Student: How does a small protein grip a site that mixes a strand's backbone hydrogen-bonding groups with greasy and charged side chains? The target is pyridoxamine 5'-phosphate oxidase from Acidimicrobiales.

Target sequence: MSIEVPISQLPDELARREFGYLVTVGDDARAHVIALRTRVVRGADGAVVLRFETGSGRASRNVAGRPTVTVVFPPVELPHTEAGDMTLIVDGVARIADGSIDDALDVTPTWAVLHRAAPPLDPPSTSPSSSSSPS

Starting minibinder: HLRDFDVFFEDGPVMVIEAESLEEALEILHTLMSPPLGRGEKIRARIEWKVGDEPRSVDVLQS

Folding the sequences together gives this model.
Amino acid sequence: MSIEVPISQLPDELARREFGYLVTVGDDARAHVIALRTRVVRGADGAVVLRFETGSGRASRNVAGRPTVTVVFPPVELPHTEAGDMTLIVDGVARIADGSIDDALDVTPTWAVLHRAAPPLDPPSTSPSSSSSPS
Amino acid sequence: HLRDFDVFFEDGPVMVIEAESLEEALEILHTLMSPPLGRGEKIRARIEWKVGDEPRSVDVLQS
């Protein structure tokens, strides 16, 4: 189940979501994921922009070569909205923010949805033993 | 300190999660299992990382 979110409503949806998982793709076509603090800022024309203060050179290098990104925000407890406990997924175009400072990235959103959270994962294990699973 | 957790899906792609701990990497992975990544089928993956030069791994399932 997914619910499209108008870009103009993103500041409201992000009000309690401090961290997003920034997904970028490298030249080897592999995904890289890192958790980053997210701020909503306004561009010169008042457009919604998501700002990330990256500490990761890999995210910045990926964006330089492949600027299309996805940001995934985990569910938050939103007791007053129908969208509580939903994952927020935002597609956008990233650019490295001006200057040589802090490796900031600005993401201009192009699409956003709320999606039902995934079922829980089983507890991790170190590997199955050589004995087969009971079947 | 961030480290790389290489995630190998049994029938699909490879990704790298940069995280401070296995617990954080698992939380990130769980969130990503929503679409667009998940399709409602059980997911099997192996996560590999290193402590110093020592390899570590766990298997992860979605029940």

Tutor: It has to match both polarity and shape. The structures and effects discussed here are computed predictions, unverified by measurement. Each trial edits the binder and is compared with the running best, initially the starting design.

Student: Hypothetically, would L to V at position 61 and S to Q at position 63 make binding worse or better?

Tutor: Neither, by prediction, so the running best stays. Binder V61 keeps leucine's backbone hydrogen bond and packing with target D122. Binder Q63 still bonds to D122 and adds a backbone bond to target P120, without evident benefit.

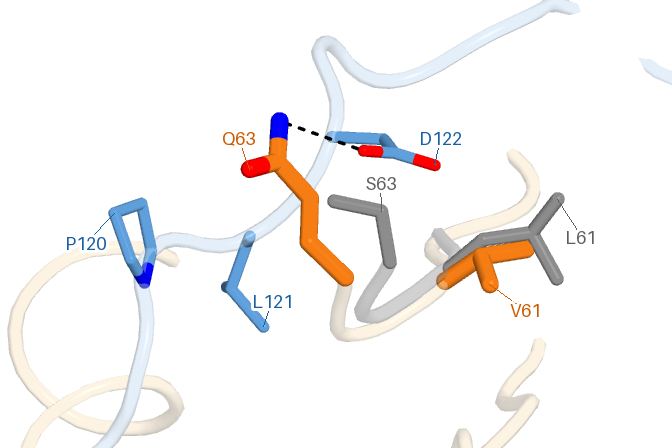
The edits at binder positions 61 and 63, with old side chains gray, new ones orange, and target P120, L121 and D122 blue. These views use one predicted model apiece and draw its polar contacts as dashes; only those that persist from model to model count as bonds in the text.

Student: Do M to Q at position 15, R to K at 46, V to A at 58 and L to E at 61 make it stick better?

Tutor: No, predicted binding is worse. On the binder's fourth strand, A58 trades target P124 and S125 for T126, while E61 puts negative charge beside target D122. Either could hurt, but neither is isolated.

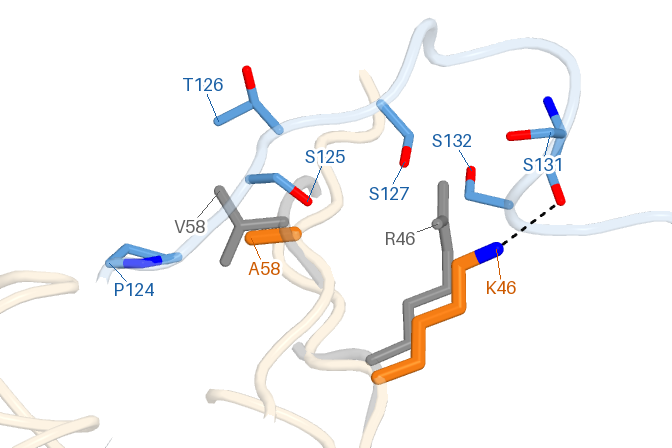
V to A at position 58 and R to K at 46, with target P124 through S127.

Student: Is the variant with S to L at position 34 and S to R at 63 a weaker or stronger partner?

Tutor: Apparently neither, as modelled. Binder L34, in the helix, exchanges hydrogen bonds to the target backbone for packing against target I89, H115, A117 and A118. Binder R63 forms a salt bridge with target D122. Gains and losses may cancel, and neither edit is kept.

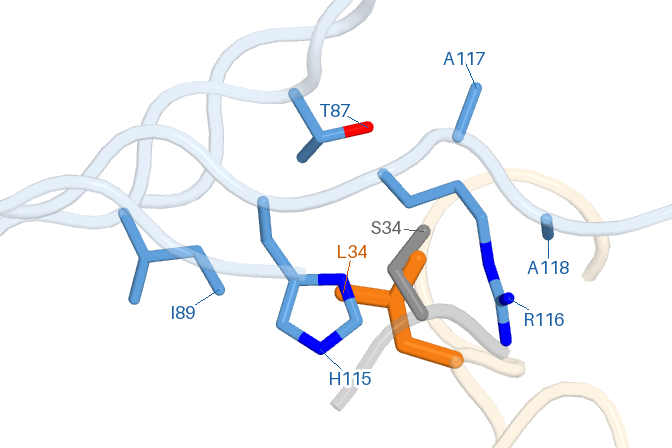
S to L at position 34, with target I89, H115, A117 and A118.

Student: Would V to W at position 16, S to E at 34, R to S at 46 and S to K at 63 worsen or improve binding?

Tutor: It is predicted to be far worse. Binder W16 keeps its strand pairing and reaches target R30, H32 and R58, but the binder shifts and its H30 loses bonds to the backbone of target A118 and P119. Tryptophan's bulk is one possible cause.

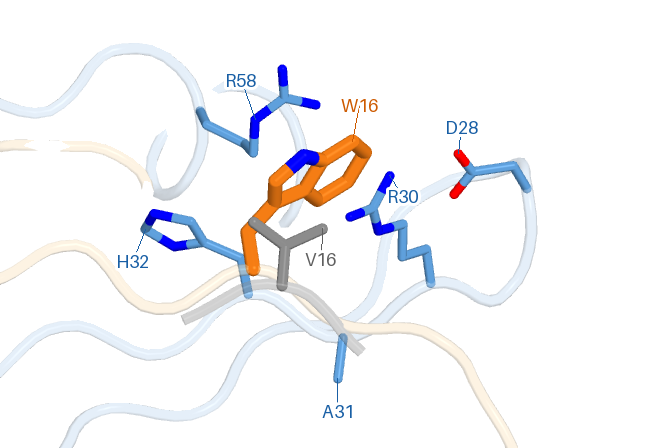
V to W at position 16, with target R30, H32 and R58.

Student: Do M to Q at position 15 and L to R at 32 improve the grip?

Tutor: No, computed binding is far worse, with no reliable placement. Binder L32 rests against target V33 and V72, a greasy patch ill suited to charge. Arginine is the likelier culprit, since an earlier binder carrying Q15 still docks.

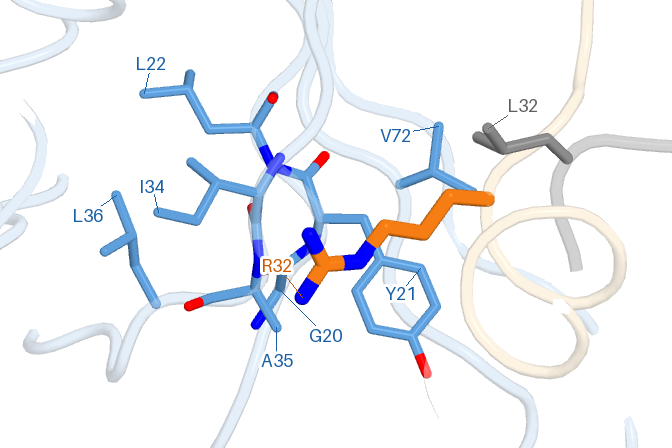
L to R at position 32, overlaid on the earlier pose, with target Y21 and V72.

Student: Do E to R at position 27 and P to K at 36 give a weaker or stronger partner?

Tutor: Stronger, the prediction suggests, and this becomes the running best. Neither new helix residue holds a steady target contact. Binder E18 gains packing against target H32 while some contacts elsewhere disappear, so the contacts don't explain the gain.

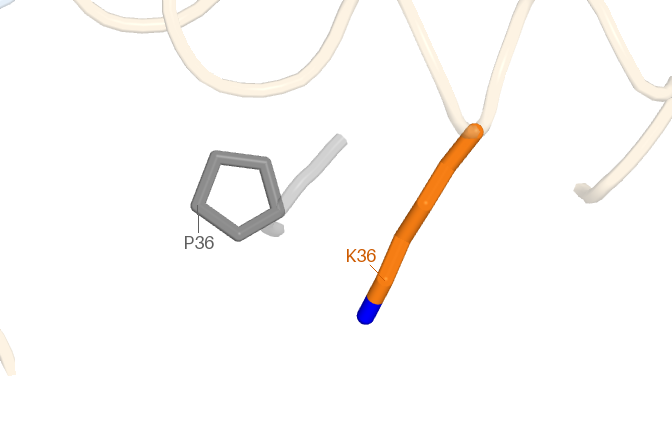
P to K at position 36, with the old binder overlaid on the new pose and no target residue near enough to draw.

Student: Would V to I at position 16 and E to D at 24 make binding worse or better?

Tutor: Neither, as computed, so both are dropped. Binder I16 keeps the backbone bonds to target A31 and V33 and adds packing against H32 and R58, so slightly more bulk seems tolerated. Binder D24 makes no lasting contact.

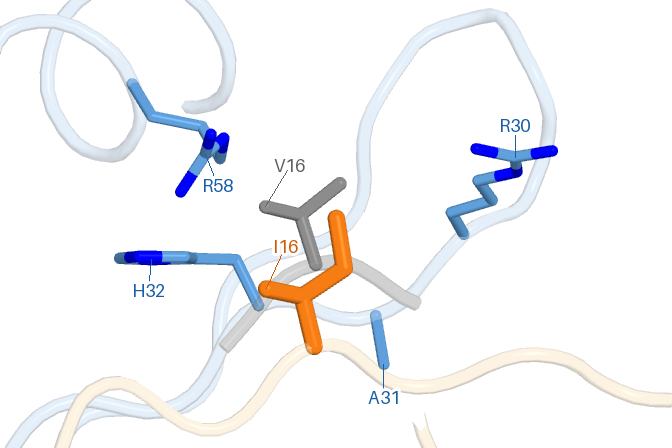
V to I at position 16, with target A31, H32 and R58.

Student: Does it stick better with L to V at position 32 and S to A at 57?

Tutor: Yes, predicted binding improves, and both edits carry forward. Binder V32 keeps target V72 and exchanges V33 for Y21 and V23, while binder I28 picks up target V33. The smaller side chain may let the helix settle better, though binder A57, grazing target S127, could contribute.

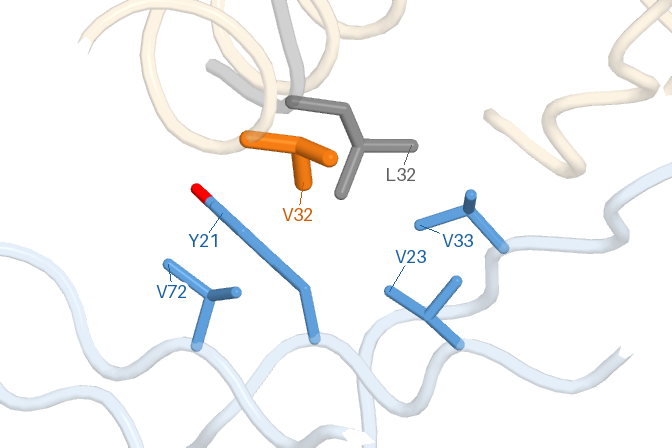
L to V at position 32, with target Y21, V23, V33 and V72.

Student: Is it weaker or stronger with V to I at position 14, S to G at 34, L to V at 61 and Q to M at 62?

Tutor: Stronger, it appears from the model, and all four join the running best. Binder I14 keeps valine's contacts with target R30 and A31, and the other three make little or no contact. Binder H30 gains packing against target A118, while binder V32 loses target V23. No single edit can take credit.

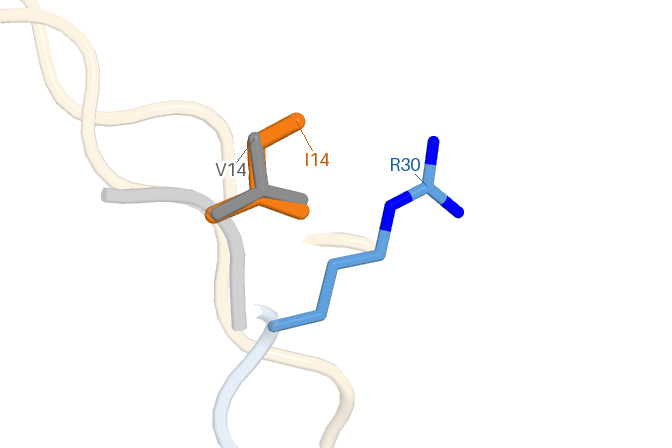
V to I at position 14, with target R30.

Student: Would P to G at position 35 and R to Y at 46 hurt or help?

Tutor: They are predicted to hurt greatly. Binder P35 nestles against target H115, which glycine only brushes, and binder H30 loses target A118 and P119. Flexible glycine may loosen this stretch of helix, although binder Y46, now against target S129, could share the blame.

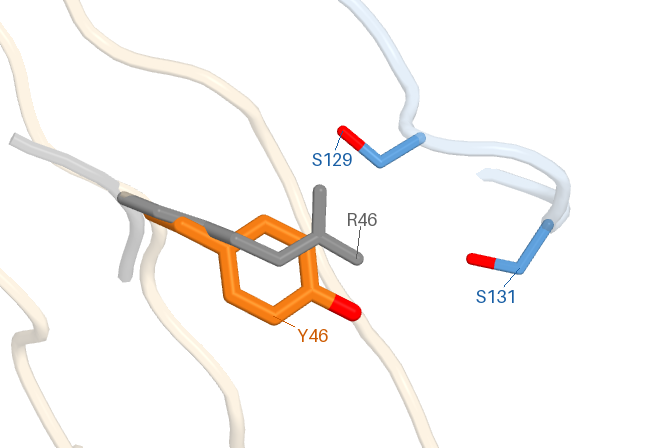
R to Y at position 46, with target S129 and S131.

Student: Do D to E at position 4, M to Y at 15, E to R at 18 and R to H at 46 improve binding?

Tutor: No, the prediction is far worse, without a dependable bound arrangement. In the running best, binder D4 and E18 both form salt bridges with target R58. Reversing the charge at 18 plausibly creates repulsion, but the other edits may matter too.

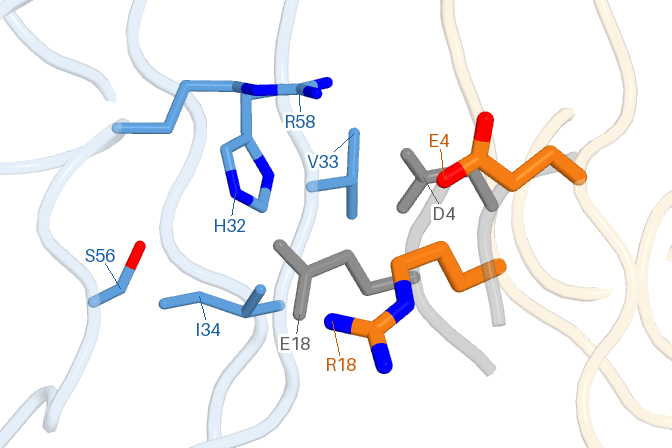
E to R at position 18 and D to E at 4, with target H32, I34 and R58.

Student: Is the variant with D to I at position 4, V to A at 16, L to F at 26 and R to L at 46 weaker or stronger?

Tutor: Far weaker, as modelled, and its placement is uncertain. Isoleucine cannot replace binder D4's salt bridge to target R58, and alanine favors strands less than valine does. Both are possible reasons.

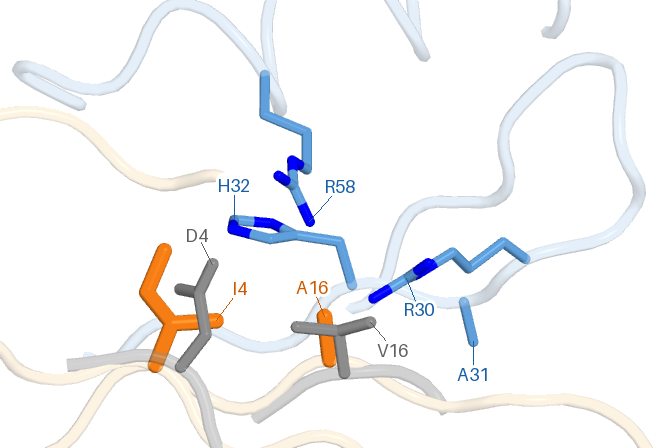
V to A at position 16 and D to I at 4, with target A31, H32 and R58.

Student: Would E to L at position 18, H to K at 30, R to N at 46 and S to M at 63 make binding worse or better?

Tutor: Far worse, by prediction, and the binder moves. Its L18 retains backbone pairing and packing but loses the hydrogen bond to target H32 and the salt bridge to R58. Binder K30 gives up histidine's hold on target A118, P119 and L121. Both losses probably matter.

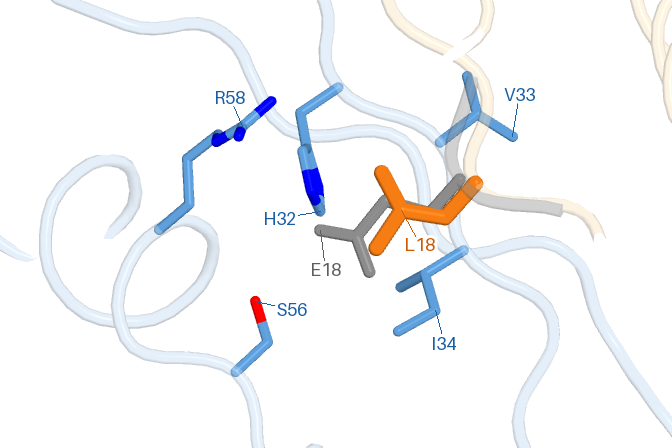
E to L at position 18, with target H32, I34 and R58.

Student: Do E to P at position 18 and P to D at 35 make it stick better?

Tutor: No, expected binding is far worse, and no convincing complex emerges. Proline lacks both glutamate's charge and the backbone NH used in strand pairing. Aspartate may also replace binder P35 poorly against target H115.

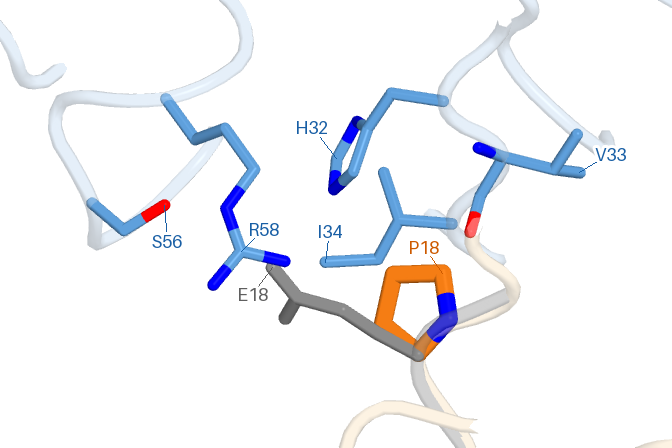
E to P at position 18, overlaid on the earlier pose, with target H32, V33 and R58.

Student: Do I to F at position 14 and R to D at 39 give a weaker or stronger partner?

Tutor: Weaker, the model suggests. Binder F14 still meets target R30 but loses the backbone bond to A31, perhaps because the ring displaces the strand. In a binder loop, D39 loses arginine's faint contact with target H115.

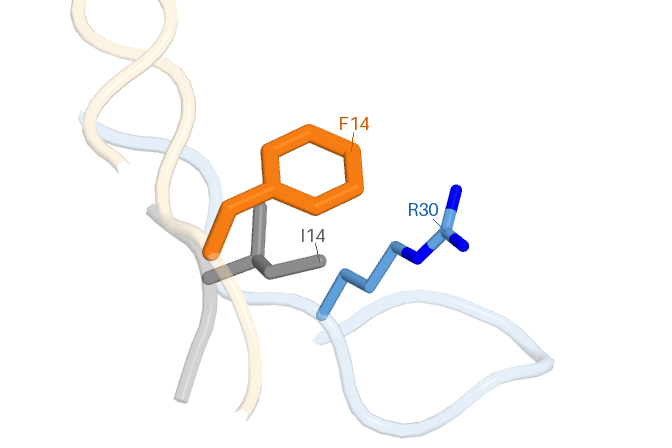
I to F at position 14, with target R30.

Student: Would I to L at position 28 and A to I at 57 worsen or improve binding?

Tutor: Predicted binding is far worse. Binder L28 still touches target Y21 and V33, and position 57 has no steady contact either way. Yet the binder shifts, and its H30 loses target A118, P119 and L121. The edited residues' contacts don't explain why.

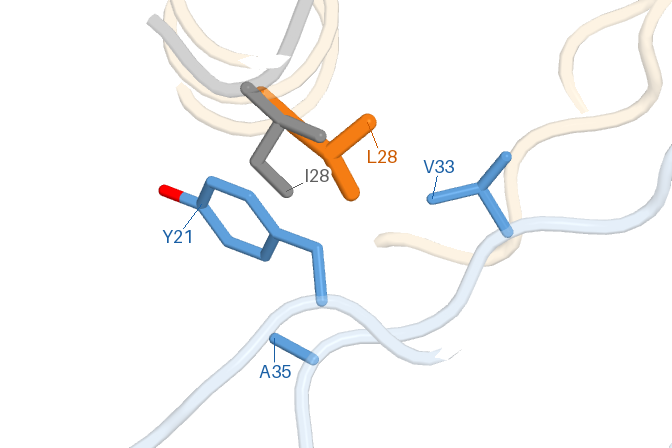
I to L at position 28, with target Y21, V33 and A35.

Student: Which design is best overall?

Tutor: The one carrying I14, R27, V32, G34, K36, A57, V61 and M62, which is predicted to bind far better than the start, with a confidently modelled interface.

Final sequence: HLRDFDVFFEDGPIMVIEAESLEEALRILHTVMGPKLGRGEKIRARIEWKVGDEPRAVDVVMS

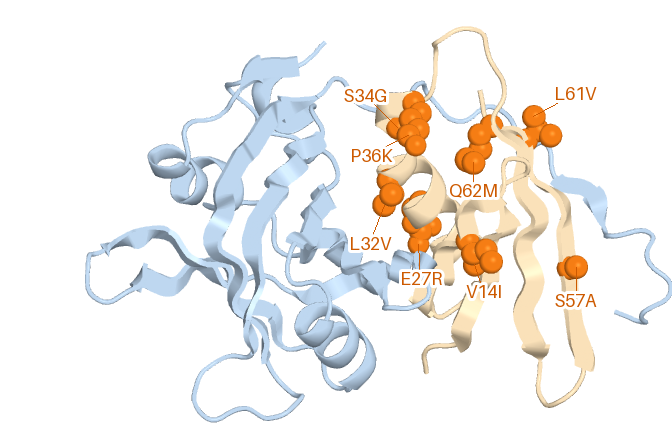
The final complex, with the target pale blue, the binder pale orange and side chains that differ from the start as orange spheres.

Student: What does this target want from a binder?

Tutor: The predictions favor a binder strand, positions 14 to 18, paired with the backbone of target A31 and V33. Valine or isoleucine suits 14 and 16, M15 supplies packing, and acidic D4 and E18 face target R58.

On the binder's helix, they favor I28, T31 and a compact, nonpolar V32 around target Y21. Binder H30 holds the target loop at A118, P119 and L121, and binder P35 meets target H115.

They argue against charge at binder position 32, aromatic bulk at 14 or 16, proline in the pairing strand, removing the acids at 4 and 18, and disturbing H30 or P35. Because every trial combines edits, each of these preferences remains an inference.